# Fitting an antibody to a viral SUI1 homolog

How can an antibody grip a surface that mixes long basic side chains, polar strands, a small hydrophobic patch and an acidic loop bearing a tyrosine? That is the problem posed by this site on the protein translation factor SUI1 homolog from Megamimivirinae.

Target: MLNRIIYDPFNDGLDTEQHFEKIHIKTKQRTKTKSITIIENIPEKIDLKLFLKKLKYTFHCSGSIQQNYDDDSKFIQLSGDHRELVKNFLIKNSIVKESNIVMHGY

Starting antibody Fv: VH: QVQLVQSGAEVKKPGASVKVSCKASGYTFTSFPIHWVRQAPGQGLEWMGYIVPKKGKTKYNEKFRGKATMTSDTSASTAYMELSSLRSDDTAVYYCARILDYTNLFAYWGQGTTVTVSS VL: DIVMTQSPSTLSASVGDRVTITCKASQDISENLAWYQQKPGKAPKLLISDADDLESGVPSRFSGSGSGTEFTLTISSLQPDDFATYFCQQGEEIPLTFGQGTKLEIK

All structures and binding outcomes here are computed, not measured. Binder residues are marked VH or VL and numbered sequentially along each chain; unmarked residues belong to the target. Each trial mutates the incumbent, the best design so far, and is compared with it.

## Around VH CDR3 and the VL loops

Problem 1. VH I99 rests against Y69, and VL D53 forms a salt bridge with K34. Can VH I99E + VL D53N be regarded as beneficial?

Solution. No, it is predicted to be highly detrimental, and no reliable pose emerges. Burying a charge beside Y69, neutralizing K34's partner, or both may be responsible.

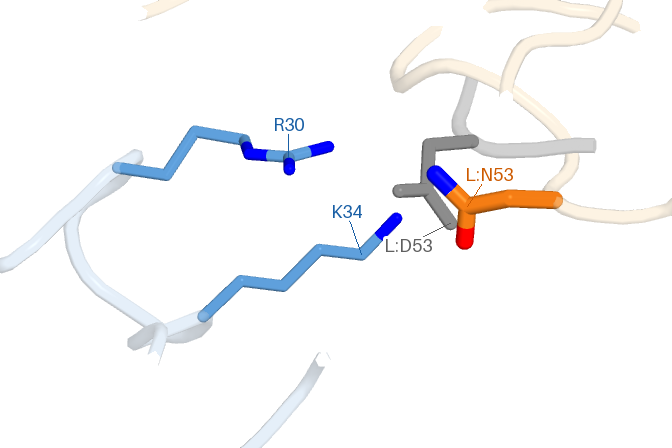
VL D53N near R30 and K34, with the old side chain gray, the new one orange and target residues blue. Dashes in these pictures mark polar contacts in a single prediction; the text follows the consensus of the predictions, so the two can differ.

Problem 2. VH L100 has no consistent target contact. Does VH L100Q tighten or loosen the complex?

Solution. Neither; modelled binding is about the same. Glutamine hydrogen-bonds to R30, but an added contact need not be a gain. Leucine stays.

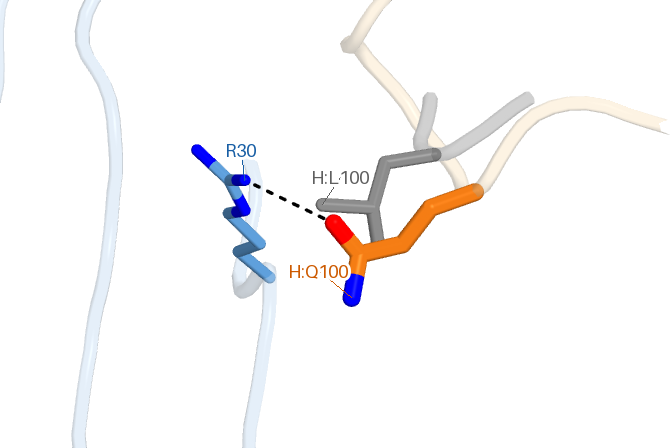
VH L100Q beside R30.

Problem 3. VH D101 grazes R30, and VL E31 forms a salt bridge with K56. VH D101E + VL E31D: keep or toss?

Solution. Keep; predicted binding improves, giving a new incumbent. VH E101 still only grazes R30, while VL D31 trades the bridge for a hydrogen bond to S62. These contacts do not show which mutation helps.

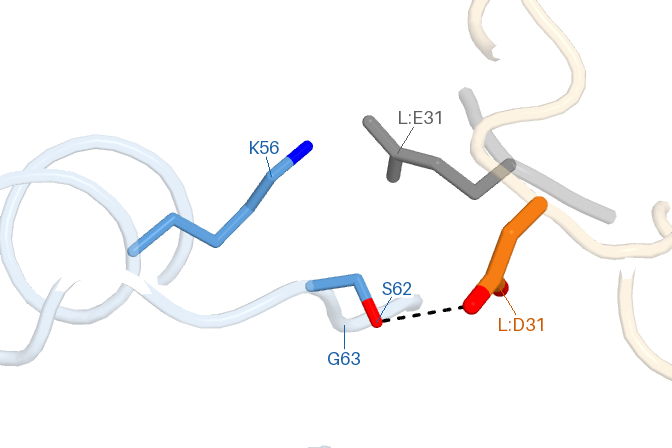
VL E31D with K56, S62 and G63.

Problem 4. VL N32 hydrogen-bonds to S64, and VL G91 brushes Q66. Is VL N32Y + VL G91K beneficial?

Solution. No, predicted binding is far worse, with no dependable pose. Both side chains grow, and either may crowd the target strand.

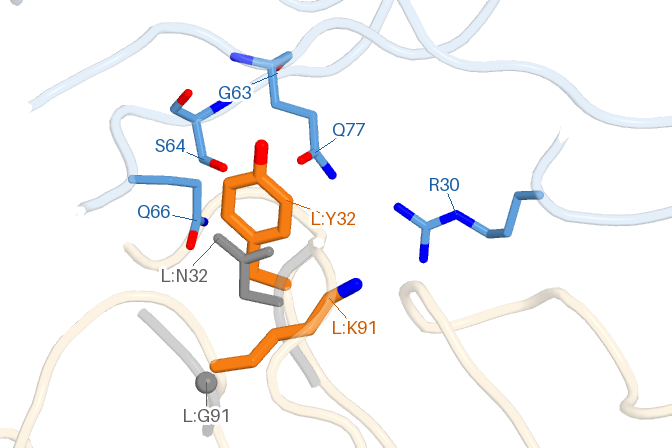
VL N32Y + VL G91K, laid onto the incumbent's pose, near R30, S64 and Q66.

## The Y69 loop and neighbouring strands

Problem 5. VH V52 lies against Y69. Does VH V52M tighten or loosen the complex?

Solution. It tightens the modelled complex and joins the incumbent. Methionine touches both Y69 and D70, so its longer reach probably helps in this background.

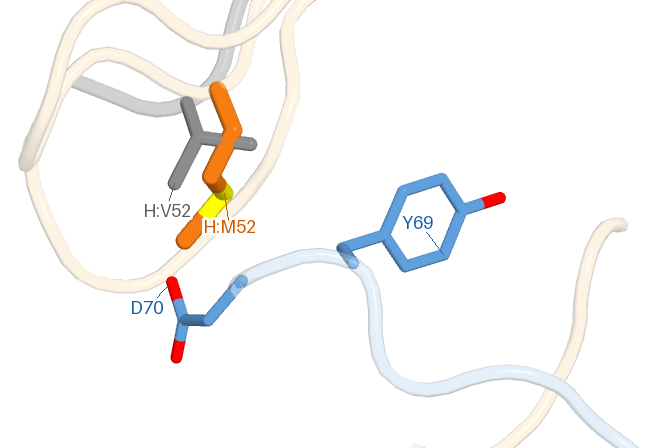
VH V52M beside Y69 and D70.

Problem 6. VH M52 covers Y69 and D70, while VH T103 leans on R30. VH M52V + VH T103S: keep or toss?

Solution. Toss; predicted binding worsens sharply. Valine loses D70, and serine only skims R30 and Y69. Salt bridges to D72 and K56 also disappear, as does the VH Y102 backbone bond to Q77. This trial alone cannot divide the blame.

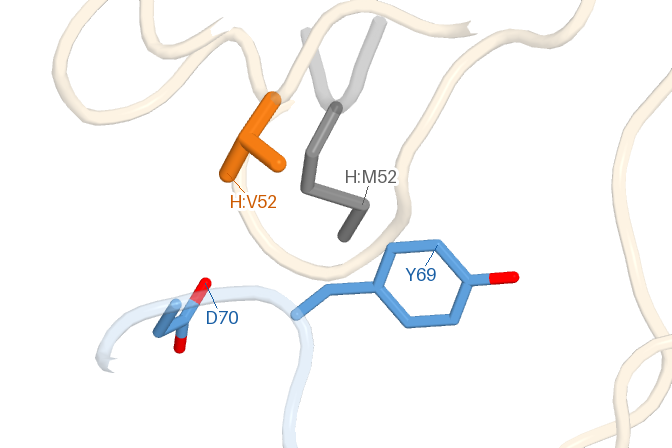
VH M52V beside Y69 and D70.

Problem 7. VH P33 touches Y69. VH Y102 lies across K28, I36 and I38, with backbone hydrogen bonds to R30 and Q77. Does VH P33M + VH Y102H benefit engagement?

Solution. No, it is highly detrimental in the model, which finds no trustworthy pose. Methionine may crowd Y69, or the smaller, more polar histidine may cover the hydrophobic patch poorly.

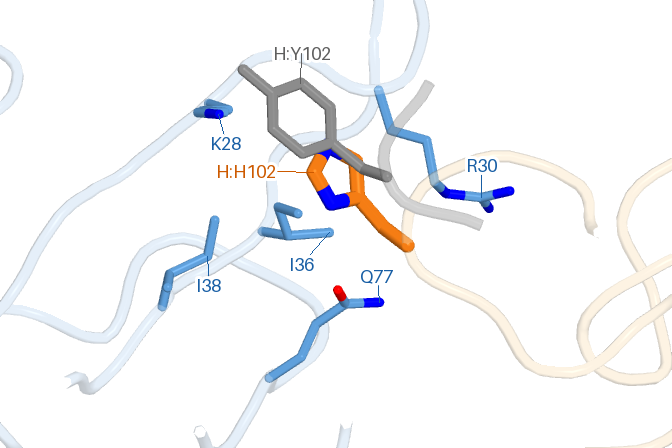
VH Y102H among K28, R30, I36, I38 and Q77.

Problem 8. In the incumbent, VL D31 only brushes S62. Does VL D31E tighten or loosen the complex?

Solution. Neither; computed binding hardly changes, so aspartate stays. Glutamate hydrogen-bonds to S62 while some other polar contacts lapse. Either acid seems acceptable, hinting that VH D101E mattered in trial 3.

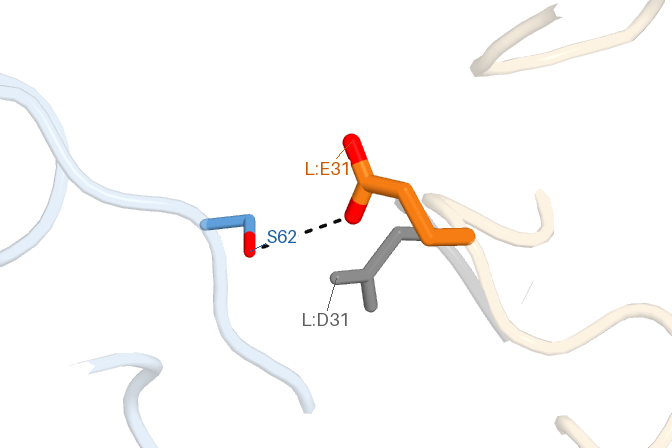
VL D31E beside S62.

Problem 9. VH K57 hydrogen-bonds to the Y69 backbone and pairs with D72. VH K57R: keep or toss?

Solution. Either. Predicted binding is essentially unaffected, and lysine stays. Arginine bonds to the D70 backbone instead and touches D70 and D71. Both residues form the D72 salt bridge, which may be what counts.

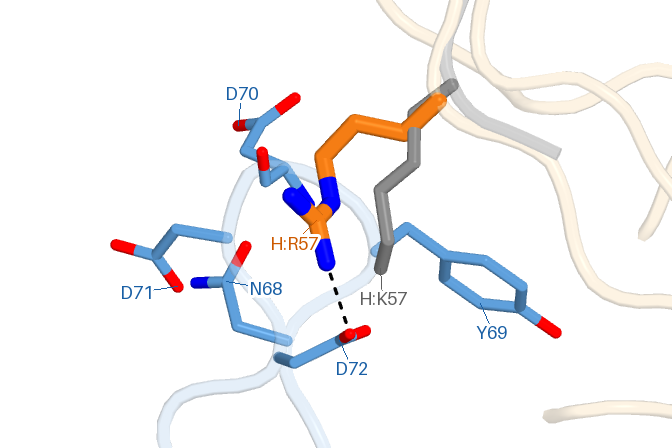
VH K57R along the target stretch from N68 to D72.

## Between the basic patch and Y69

Problem 10. VH T103 contacts R30, and VL D53 pairs with K34. Can VH T103W + VL D53M be regarded as beneficial?

Solution. No, it is predicted to be detrimental. Tryptophan meets Q66 and Q77 instead of R30, while VH Y102 loses I38. Methionine touches R30, T31 and K34 but forms no salt bridge. Shifted packing or lost charge could explain the decline.

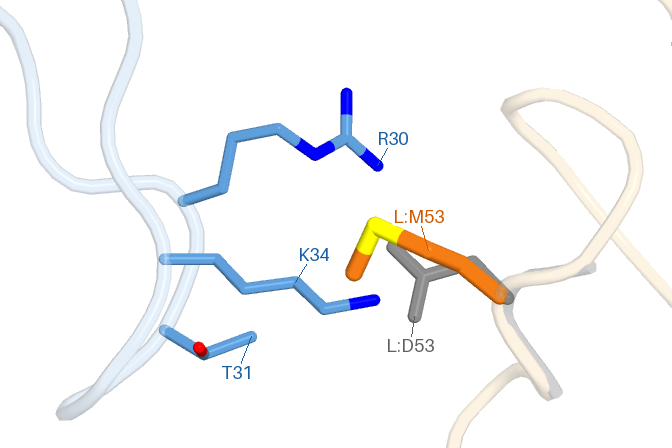
VL D53M with R30, T31 and K34.

Problem 11. VH L100 lacks a steady partner, and VL E92 skims S64, I65 and Q66. Does VH L100Q + VL E92N tighten or loosen the complex?

Solution. It tightens the modelled complex, and both mutations carry forward. Glutamine lies against R30 and hydrogen-bonds to it; asparagine's contacts remain faint. VH L100Q alone was neutral earlier, so the gain may involve removing the VL charge, the combination or the changed background.

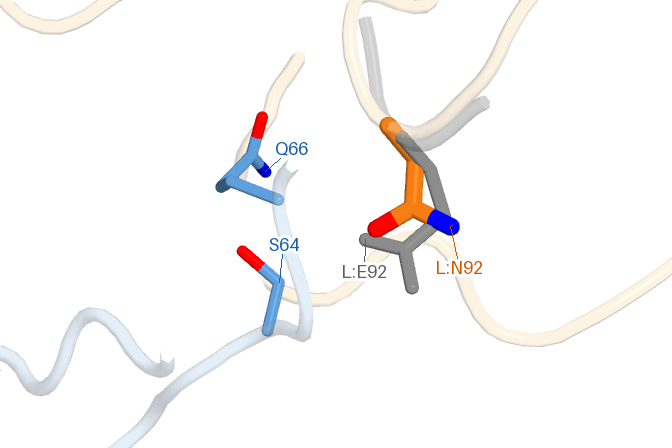
VL E92N near S64 and Q66.

Problem 12. VH I99 sits against Y69. VH I99L: keep or toss?

Solution. Toss; predicted binding worsens greatly. Leucine still touches Y69, but VH H35 loses its hydrogen bond to that tyrosine, and contacts with D72 and R30 lapse. Shape appears to matter here beyond hydrophobicity.

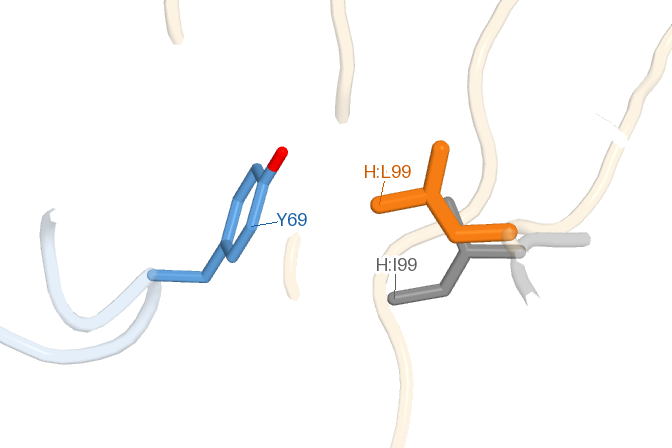
VH I99L beside Y69.

Problem 13. In the current incumbent, VH M52 still meets Y69 and D70, and VH T103 meets R30. Is VH M52V + VH T103S beneficial here?

Solution. No, it is again highly detrimental in the model. Valine gives up D70, serine scarcely reaches R30, and VH Q100 no longer lies against that arginine. Weaker support around R30 may contribute.

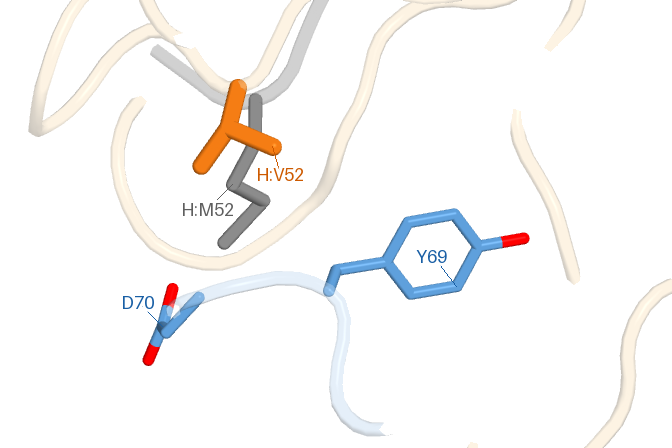
VH M52V with Y69 and D70.

## The flanks: VH CDR2 and the VL loops

Problem 14. VL S30 hydrogen-bonds to the G63 backbone. Does VL S30L tighten or loosen the complex?

Solution. It greatly loosens the modelled complex. Leucine presses on G63 and S64, but its side chain cannot hydrogen-bond. The VL N32 bond to S64 and the VL D28 bridge to K56 also vanish, suggesting that bulk disrupts this polar edge.

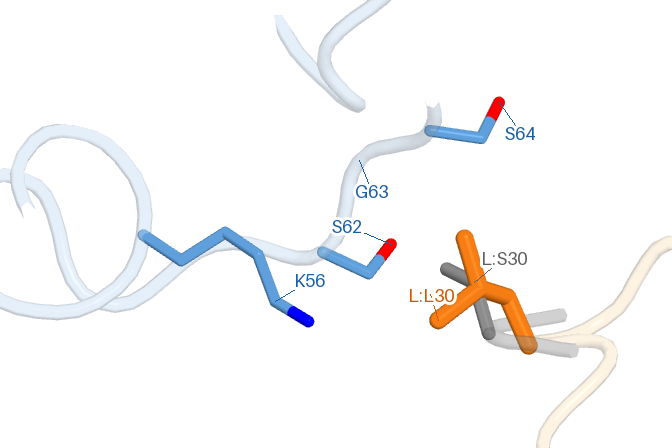
VL S30L near K56, S62, G63 and S64.

Problem 15. VH M52 spans Y69 and D70. VH M52V alone: keep or toss?

Solution. Either. Predicted binding is about the same, and methionine stays. Valine loses D70, but VH K57 gains a bond to the Y69 backbone, perhaps compensating. Methionine's earlier advantage thus seems to depend on context, and the loss in trial 13 points to VH T103S, alone or combined with valine.

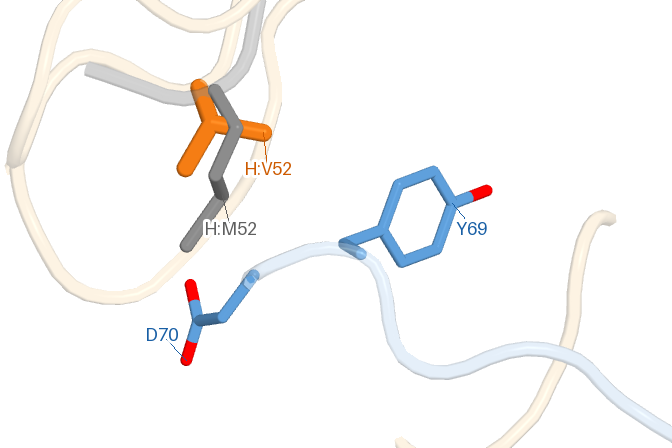
VH M52V next to Y69 and D70.

Problem 16. VH Y50 flanks Y69. Can VH Y50W be regarded as beneficial?

Solution. No, predicted binding falls steeply. Tryptophan still touches Y69, but VH H35 stops packing there, and VH M52 and VH K57 lose D70. The larger ring probably distorts the pocket.

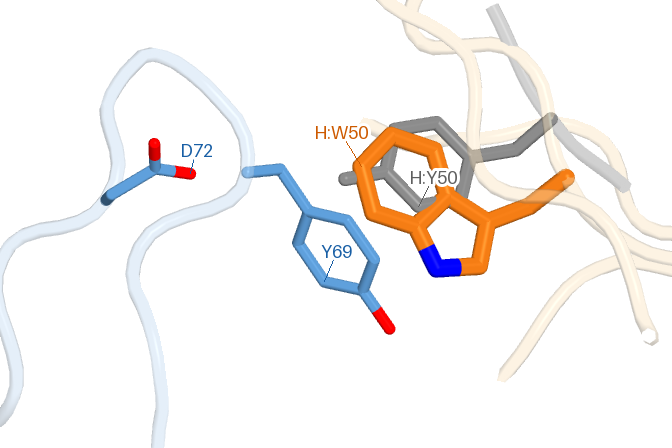
VH Y50W with Y69 and D72.

Problem 17. VL D53 pairs with K34, while VL N92 brushes S64, I65 and Q66. Does VL D53F + VL N92S tighten or loosen the complex?

Solution. It loosens the modelled complex. Phenylalanine touches T31 and K34 without a salt bridge, and serine grazes I65 and Q66. Lost charge pairing fits every VL D53 replacement tried, although none is tested alone.

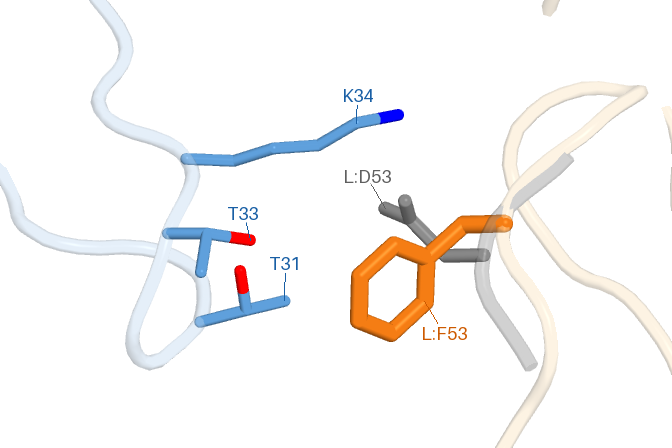
VL D53F near T31, T33 and K34.

## The whole interface

The best design is the incumbent from trial 11, predicted to bind far better than the start. It carries VH V52M + VH L100Q + VH D101E + VL E31D + VL E92N.

Final sequence: VH: QVQLVQSGAEVKKPGASVKVSCKASGYTFTSFPIHWVRQAPGQGLEWMGYIMPKKGKTKYNEKFRGKATMTSDTSASTAYMELSSLRSDDTAVYYCARIQEYTNLFAYWGQGTTVTVSS VL: DIVMTQSPSTLSASVGDRVTITCKASQDISDNLAWYQQKPGKAPKLLISDADDLESGVPSRFSGSGSGTEFTLTISSLQPDDFATYFCQQGNEIPLTFGQGTKLEIK

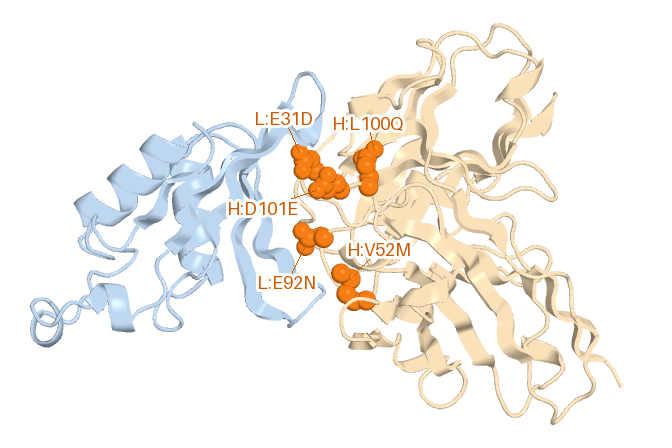
The final complex, with the target pale blue, the binder pale orange and side chains that differ from the start as orange spheres.

The predictions favor a closely fitted pocket for Y69, lined by VH P33, VH Y50, VH M52 and VH I99, with hydrogen bonds from VH H35 and VH N104. Valine can also serve at VH 52 in the final background, and either lysine or arginine at VH 57 suits D72.

Along the strands, they favor aromatic VH Y102 over I36 and I38, threonine at VH 103 against R30, and small polar side chains at VL 30 and VL 32. Acidic VL D50, VL D52 and VL D53 meet the basic R30 and K34.

The predictions argue against reshaping VH I99, enlarging VH Y50 or placing hydrophobic bulk at VL 30. Less directly, paired mutations warn against resizing VH T103 or removing the charge at VL 53.